Client: A methionine in one of the target's loops is surrounded by binder side chains. The target is a carboxypeptidase regulatory-like domain-containing protein from Rhizomicrobium, and the design is a 71-residue minibinder.

Target sequence: MKTRIFAIFVSIAGLCACSSPQTLGVRFDSREAAWFSARGTNSLNGTAIARAYTGNAKTCAALPVYLFPVTTYAKARMKALYGSESEGFNPALMGTPANFTDDDPAYFATSRTTNCDAKGRFSFSELPDGDYFLVGEVTWQDRRAGLPQGGYLMRRVSLSTGESKEVLLAH

Starting binder: DEEDEPLLYDGGGRPLITRRDAREALALPDPEARRAFRRIARRIGNDNVNEASFRNFKRNLRRALRRLEAQ

Predicted structure:
Amino acid sequence: MKTRIFAIFVSIAGLCACSSPQTLGVRFDSREAAWFSARGTNSLNGTAIARAYTGNAKTCAALPVYLFPVTTYAKARMKALYGSESEGFNPALMGTPANFTDDDPAYFATSRTTNCDAKGRFSFSELPDGDYFLVGEVTWQDRRAGLPQGGYLMRRVSLSTGESKEVLLAH
Amino acid sequence: DEEDEPLLYDGGGRPLITRRDAREALALPDPEARRAFRRIARRIGNDNVNEASFRNFKRNLRRALRRLEAQ
Repeated sequence: MKTRIFAIFVSIAGLCACSSPQTLGVRFDSREAAWFSARGTNSLNGTAIARAYTGNAKTCAALPVYLFPVTTYAKARMKALYGSESEGFNPALMGTPANFTDDDPAYFATSRTTNCDAKGRFSFSELPDGDYFLVGEVTWQDRRAGLPQGGYLMRRVSLSTGESKEVLLAH
Repeated sequence: DEEDEPLLYDGGGRPLITRRDAREALALPDPEARRAFRRIARRIGNDNVNEASFRNFKRNLRRALRRLEAQ
């Protein structure tokens, strides 16, 4: 008599282990940022610096600097990108990509942007009282077809009562 | 040699990652590639070591190789 082999185990894993972009799980609420559209009396000035792997300092010269109002969404985003809600650095080569499955265009639209000048200095004026995330870009490549260096520097900043604050973003 | 073309330099001004290194890293099975990634991350002081940053590293390697091929 011939032996029959029953070899049908269909193991369907009930969960797909997907290696996809991260999800923040927090929605942007523009009401939390209503204060940000006002004109105020504060100024925020400074520079951003990152060291090359060769040891030389690079600045944010000719690169953008961003201000975002502190909101529940922004805090979640900063924690995901920088590991902190207070300060951090996100490397261009090996850092967390700034794209999430639930990105919100309204967050990006709710910002103030300037460029650092040729000396690596930035300035924001007429800022309302409040809490901000300051984000400076210091990125470069040693070669046109090379790998990126530097990254993004973040710091939470509070402004009040018509102050002029000087900040150094450094890594 | 084109395979020795540097993509990134270390703190001593020597190539940290060459064209050959990028191509070989992308060909490795992920466990081996993750070990190489963690070694480089430690050398450059990168604290943000996770799956997303590993994917970003590989993406950067692929982009650099494509740019070289387009020259």

Consultant: That is target Met94, covered by binder Phe37, Ile40, Ala41, Ile44, Asn46 and Phe57. In another target loop, Leu147 meets the binder's two strands and third helix. All structures and binding changes here are computed, and none has been checked by measurement. Each variant is compared with its parent, the best design up to that point.

Client: Binder Tyr9, in the first strand, grazes target Tyr53, Thr54 and Asp142. Binder Ala52, in the third helix, grazes target Gln22, Thr96 and Pro97. Do p.Tyr9Phe and p.Ala52Ser weaken the interaction?

Consultant: No, the predicted interaction is essentially unaffected, and the parent stays. Phe9 only brushes target Asp142, and Ser52 remains marginal too. Removing one hydroxyl and adding another probably matters little where contact is so light.

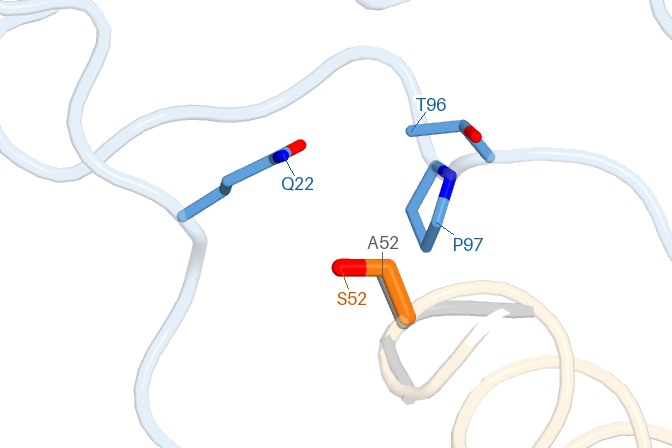
The p.Ala52Ser site with target Gln22, Thr96 and Pro97, parent overlaid on the variant's pose, with the old side chain gray, the new one orange and target residues blue. Only one of the repeated predictions is pictured each time, with dashes for its possible hydrogen bonds; the text counts only contacts that most of the models share.

Client: Binder Gly11, in a loop, shares a backbone hydrogen bond with target Tyr53, and Leu68, in the third helix, rests on target Ala145. Could p.Gly11Met with p.Leu68Ile boost binding?

Consultant: No, the pair is predicted to reduce it. Ile68 still meets Ala145, but Met11 loses the hydrogen bond and only skims target Arg51, Ala52 and His171. Despite some new packing elsewhere, binder Glu5 loses its salt bridge to target Arg143, and binder Leu7 its backbone bond to target Leu147. A bulky residue in place of glycine may shift the binder, though neither replacement appears alone.

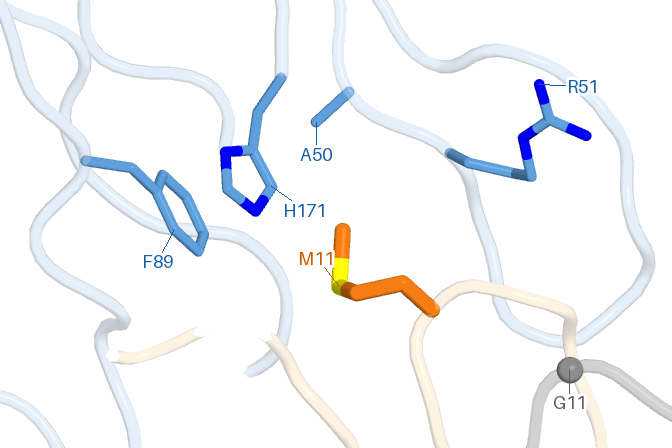
The p.Gly11Met site with target Ala50, Arg51, Phe89 and His171, parent overlaid on the variant's pose.

Client: Binder Ile17, in the second strand, lies against target Leu147, and Leu68 against target Ala145. Would p.Ile17Leu with p.Leu68Tyr give the target a stronger partner than the parent?

Consultant: No, a weaker one by prediction. No reliable bound arrangement emerges, so contacts cannot explain it. Altered branching might fit Leu147 less well, or tyrosine might be too large beside Ala145.

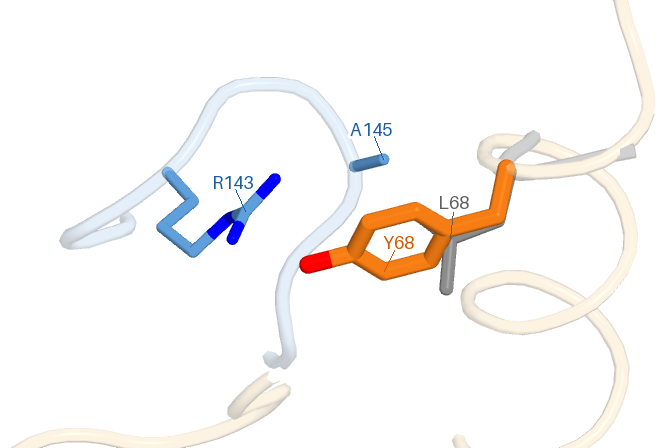
The p.Leu68Tyr site with target Arg143 and Ala145, variant overlaid on the parent's pose.

Client: Binder Tyr9 lightly touches target Tyr53, Thr54 and Asp142, and loop residue Asn50 just reaches target Thr96. Do p.Tyr9Arg and p.Asn50Thr weaken the interaction?

Consultant: No, the modelled interaction tightens, and this variant becomes the parent. The contacts don't show why. Arg9 sits near target Arg143, a like charge, and Thr50 still only brushes Thr96. Binder Glu5 also stops packing against Arg143, and binder Asn46 loses a hydrogen bond to the target's Met94 backbone.

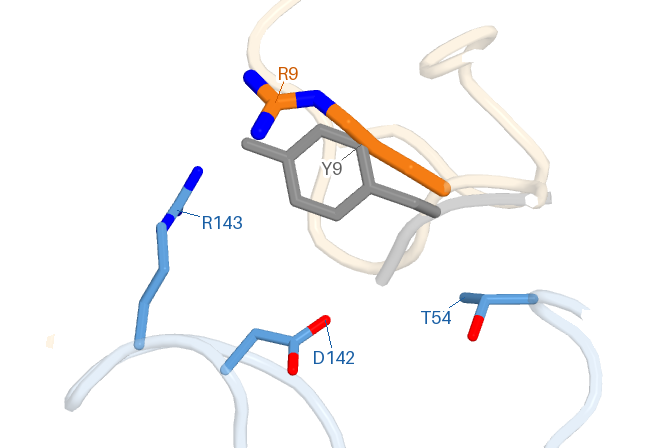
The p.Tyr9Arg site with target Thr54, Asp142 and Arg143.

Client: Binder Leu7, in the first strand, holds target Leu147 through both packing and a backbone hydrogen bond. Ile44, in the second helix, starts out against target Tyr53 and Met94. Could p.Leu7Ala with p.Ile44Arg boost binding?

Consultant: No, predicted binding falls sharply, and the binder cannot be placed with confidence. Alanine removes most of a hydrophobic side chain, while arginine brings a long, charged one into a largely nonpolar patch. Either could be responsible.

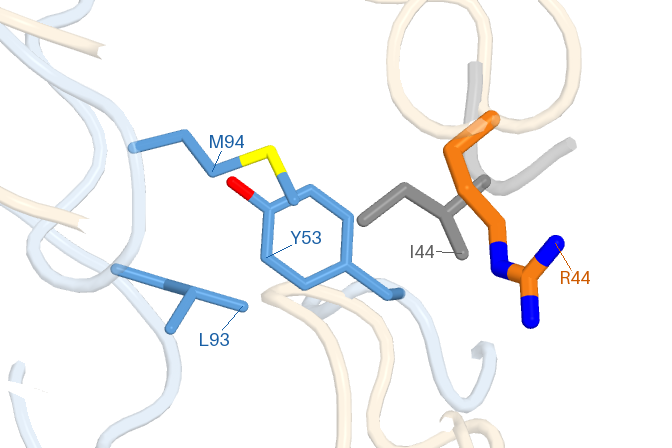
The p.Ile44Arg site with target Tyr53, Leu93 and Met94, variant overlaid on the parent's pose.

Client: In the binder's third helix, Arg55 hydrogen-bonds to target Ser19 and the Ser20 backbone. Asn60 bonds to the backbone of target Ala92 and Leu93, and leans on Leu93 and Pro148. Would p.Arg55Tyr with p.Asn60Glu make a stronger partner?

Consultant: No, a weaker one is expected. Tyr55 settles against target Cys18 and Glu60 keeps the packing, but both positions lose their hydrogen bonds. Unlike asparagine, a charged glutamate side chain cannot donate to backbone carbonyls, which may contribute. New bonds from binder Asn56 and Arg67 to the target backbone apparently don't compensate.

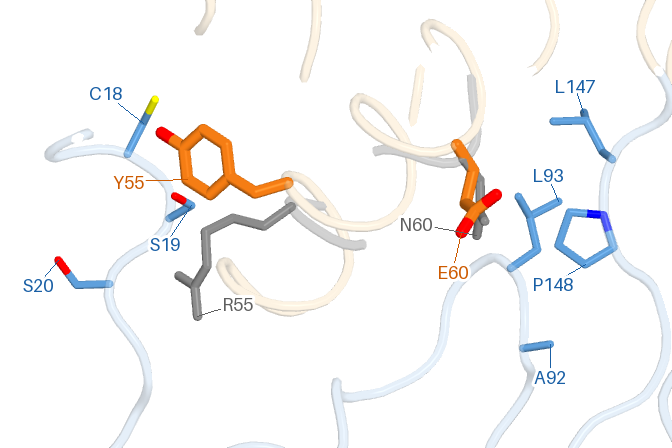
The p.Arg55Tyr and p.Asn60Glu sites with target Cys18, Ser19, Ser20, Ala92, Leu93, Leu147 and Pro148.

Client: Binder Leu8, in the first strand, contacts target Tyr53 and Gln149, while Arg67, in the third helix, lies on target Ala145. Do p.Leu8Ile and p.Arg67Tyr weaken the interaction?

Consultant: Yes, the computed interaction is far weaker, with no dependable structure of the complex. Isoleucine branches closer to the backbone and tyrosine is less flexible than arginine, so poor fit is plausible at either site.

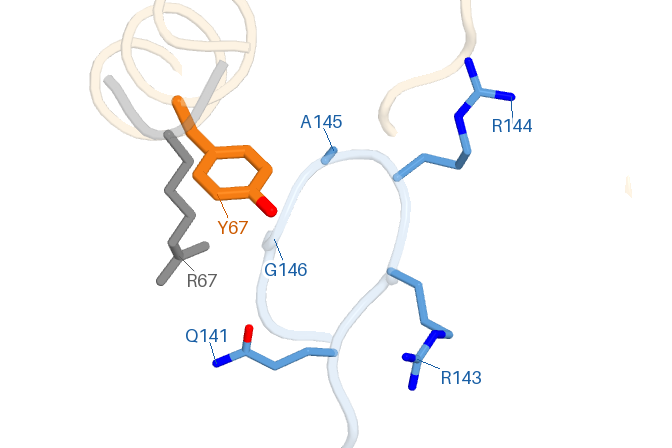
The p.Arg67Tyr site with target Gln141, Arg143, Arg144, Ala145 and Gly146.

Client: Binder Ile40, in the second helix, touches target Met94, and Leu61, in the third, touches target Leu147. Could p.Ile40Leu with p.Leu61Trp boost binding?

Consultant: No, a large reduction is predicted, and the binder's placement is uncertain. Both replacements remain hydrophobic, which suggests a problem of shape. Tryptophan may crowd the interface or the binder's own core, though Leu40 could share the blame.

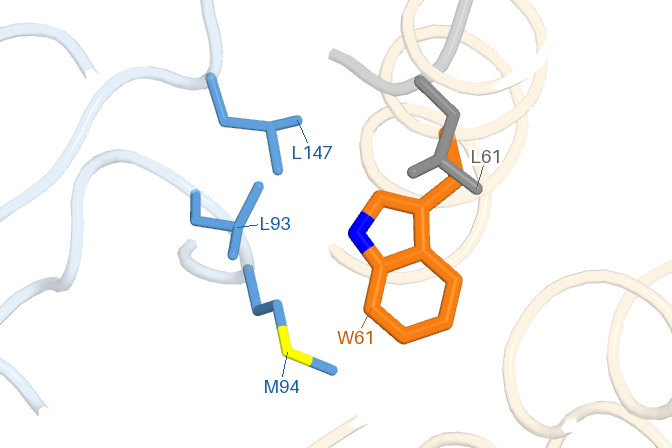
The p.Leu61Trp site with target Leu93, Met94 and Leu147.

Client: Binder Ser53, in the third helix, skims target Met94, Gly95 and Thr96. Would p.Ser53Gly alone give the target a stronger partner?

Consultant: Yes, a stronger one by prediction, and it becomes the parent. Gly53 skims the same residues, while binder Phe37, Ile40 and Ile44 lose their packing against Met94, so the contacts leave the gain unexplained. Glycine usually costs helix stability, but here it might leave more room for the target loop.

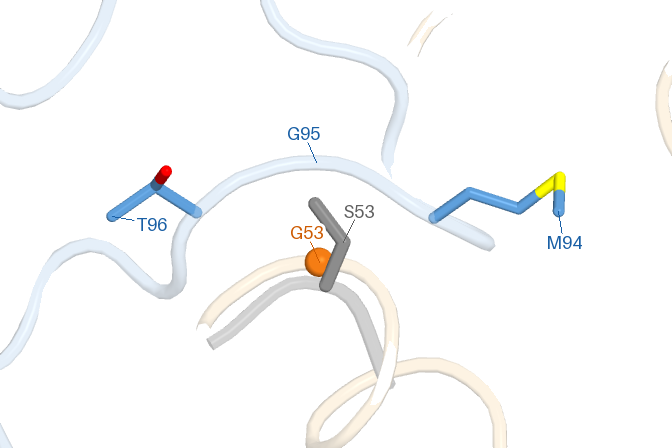
The p.Ser53Gly site with target Met94, Gly95 and Thr96.

Client: Binder Leu8 sits against target Tyr53 and Gln149, and binder Ile44 against that same tyrosine. Do p.Leu8Phe and p.Ile44Val weaken the interaction?

Consultant: No, it is predicted to tighten, and both replacements pass into the parent. Phe8 reaches target Leu93, Leu147 and Gln149. Val44 meets target Met94, and its backbone hydrogen-bonds to target His171. Binder Phe37 and Ile40 return to Met94 and Asn46 meets target Pro91, although binder Asn56 loses its bond to target Ala92 and Asn60 its packing against Leu93.

The ring may bridge two target loops in a way leucine and isoleucine cannot, while a compact, nonpolar valine may suit Met94 better than isoleucine or arginine. Their contributions cannot be separated.

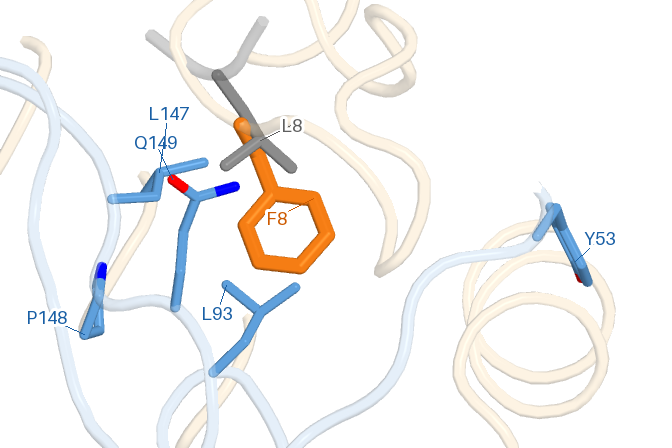
The p.Leu8Phe site with target Tyr53, Leu93, Leu147, Pro148 and Gln149.

Client: Binder Gly11 now grazes target Arg51, Ala52 and Tyr53, and binder Arg67 hydrogen-bonds to the target's Arg144 backbone. Could p.Gly11Pro with p.Arg67Lys boost binding?

Consultant: No, binding is expected to drop. Pro11 rests on target Ala52, and Lys67 keeps the bond while adding contact with target Ala145, so the contacts offer no clear cause. Both methionine and proline at position 11 occur in losing pairs, hinting that this binder loop prefers glycine's flexibility.

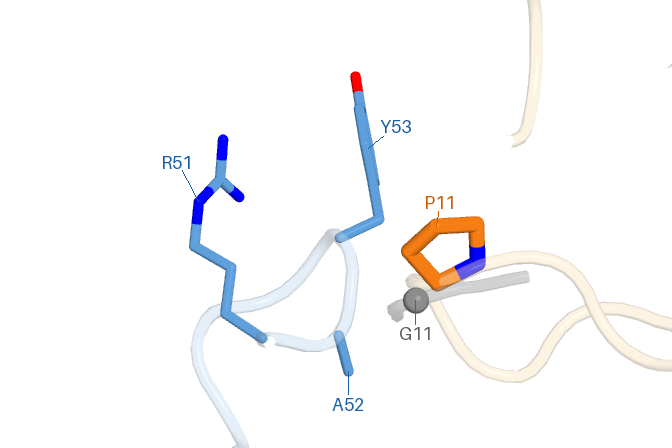
The p.Gly11Pro site with target Arg51, Ala52 and Tyr53.

Client: Binder Phe37, in the second helix, covers target Met94, and Asn46, in the following loop, meets target Pro91. Would p.Phe37Leu with p.Asn46Asp make a stronger partner?

Consultant: No, a weaker one in the prediction. Leu37 has no persistent target contact, and Asp46 lies against Met94. Binder Val49 joins that methionine as Ile40 leaves it. Other contacts shift too, with binder Val44 and Asn48 losing hydrogen bonds to target His171 and Ala80, respectively. Losing the ring or placing a charge beside methionine could each be costly.

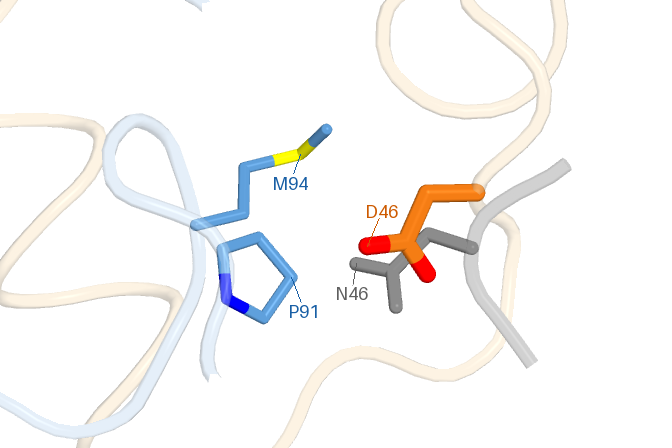
The p.Asn46Asp site with target Pro91 and Met94, parent overlaid on the variant's pose.

Client: Binder Asp10, in a loop, makes only glancing contact with target Tyr53. Does p.Asp10Ala weaken the interaction?

Consultant: Yes, it weakens the modelled interaction. Ala10 touches Tyr53 just as lightly, and binder Arg67 gains contact with target Gly146, neither of which explains the loss. Aspartate often stabilizes turns, so it may help shape the binder's loop.

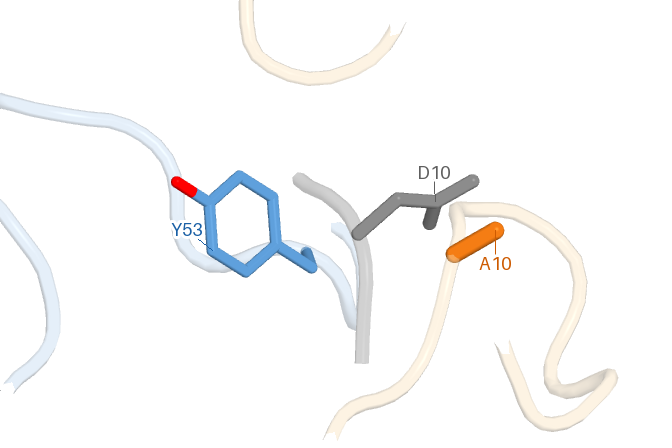
The p.Asp10Ala site with target Tyr53, parent overlaid on the variant's pose.

Client: Binder Ala64, in the third helix, sits against target Leu147. Could p.Ala64Glu boost binding?

Consultant: No, it is predicted to reduce it. Glu64 contacts target Gly146 and Leu147 and hydrogen-bonds to the Gly146 backbone, while binder Ala52 loses its packing against target Gln22. Partly burying a charge beside leucine probably costs more than the bond returns.

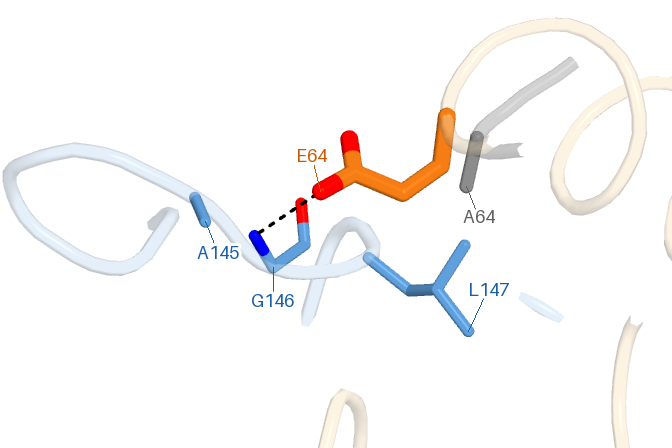
The p.Ala64Glu site with target Ala145, Gly146 and Leu147.

Client: Binder Leu7 still has its packing and backbone bond with target Leu147, and Leu68 rests on target Ala145. Would p.Leu7Phe with p.Leu68Thr give the target a stronger partner?

Consultant: No, a far weaker one is predicted. Phe7 makes no lasting target contact, Thr68 merely brushes target Arg144, and binder Ile17 comes off Leu147, although Arg67 gains a bond to the target's Gly146 backbone. Losing the hold on Leu147 is a likely cause. Position 7 may need leucine's size, but both alanine and phenylalanine come with a second replacement.

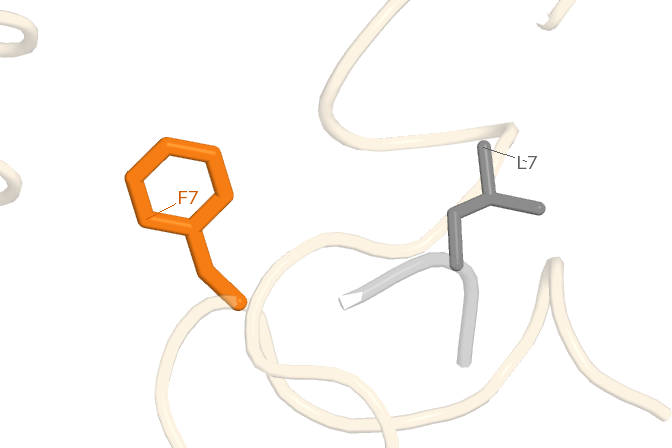
The p.Leu7Phe site, parent overlaid on the variant's pose, with no target residue near enough to draw.

Client: Which design is best overall?

Consultant: The one carrying p.Leu8Phe, p.Tyr9Arg, p.Ile44Val, p.Asn50Thr and p.Ser53Gly. It is predicted to bind far better than the starting binder, and its interface is modelled with confidence.

Final binder: DEEDEPLFRDGGGRPLITRRDAREALALPDPEARRAFRRIARRVGNDNVTEAGFRNFKRNLRRALRRLEAQ

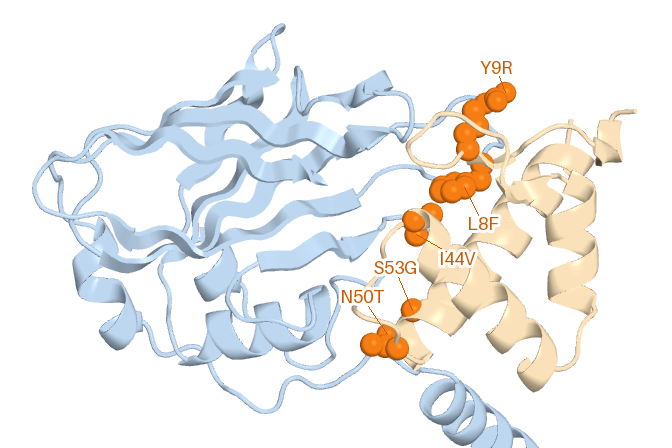
The whole final complex, target pale blue and binder pale orange, with side chains that differ from the start as orange spheres.

Client: What does this target want from a binder?

Consultant: The predictions favor closely fitted nonpolar side chains around two target residues. Met94 takes binder Phe37, Ile40, Ala41, Val44 and Phe57, while Leu147 takes binder Leu7, Phe8, Ile17, Leu61 and Ala64. The aromatic Phe8 also reaches target Leu93, and binder Leu68 covers target Ala145.

Around these patches, they favor hydrogen bonds to the target's backbone: from the binder's Leu7 backbone to Leu147, Asn48 to Ala80 and Leu81, Asn56 to Gly95, Asn60 to Ala92 and Leu93, and Arg67 to Arg144.

Single replacements in the binder support glycine over serine at 53, aspartate over alanine at 10, and alanine over glutamate at 64. Arg9 with Thr50, and Phe8 with Val44, are supported only as pairs. With the same caution about pairs, the predictions favor keeping binder Leu7, Gly11 and Leu68, and avoiding a bulky ring at 61 or new charges at 44, 46 and 60.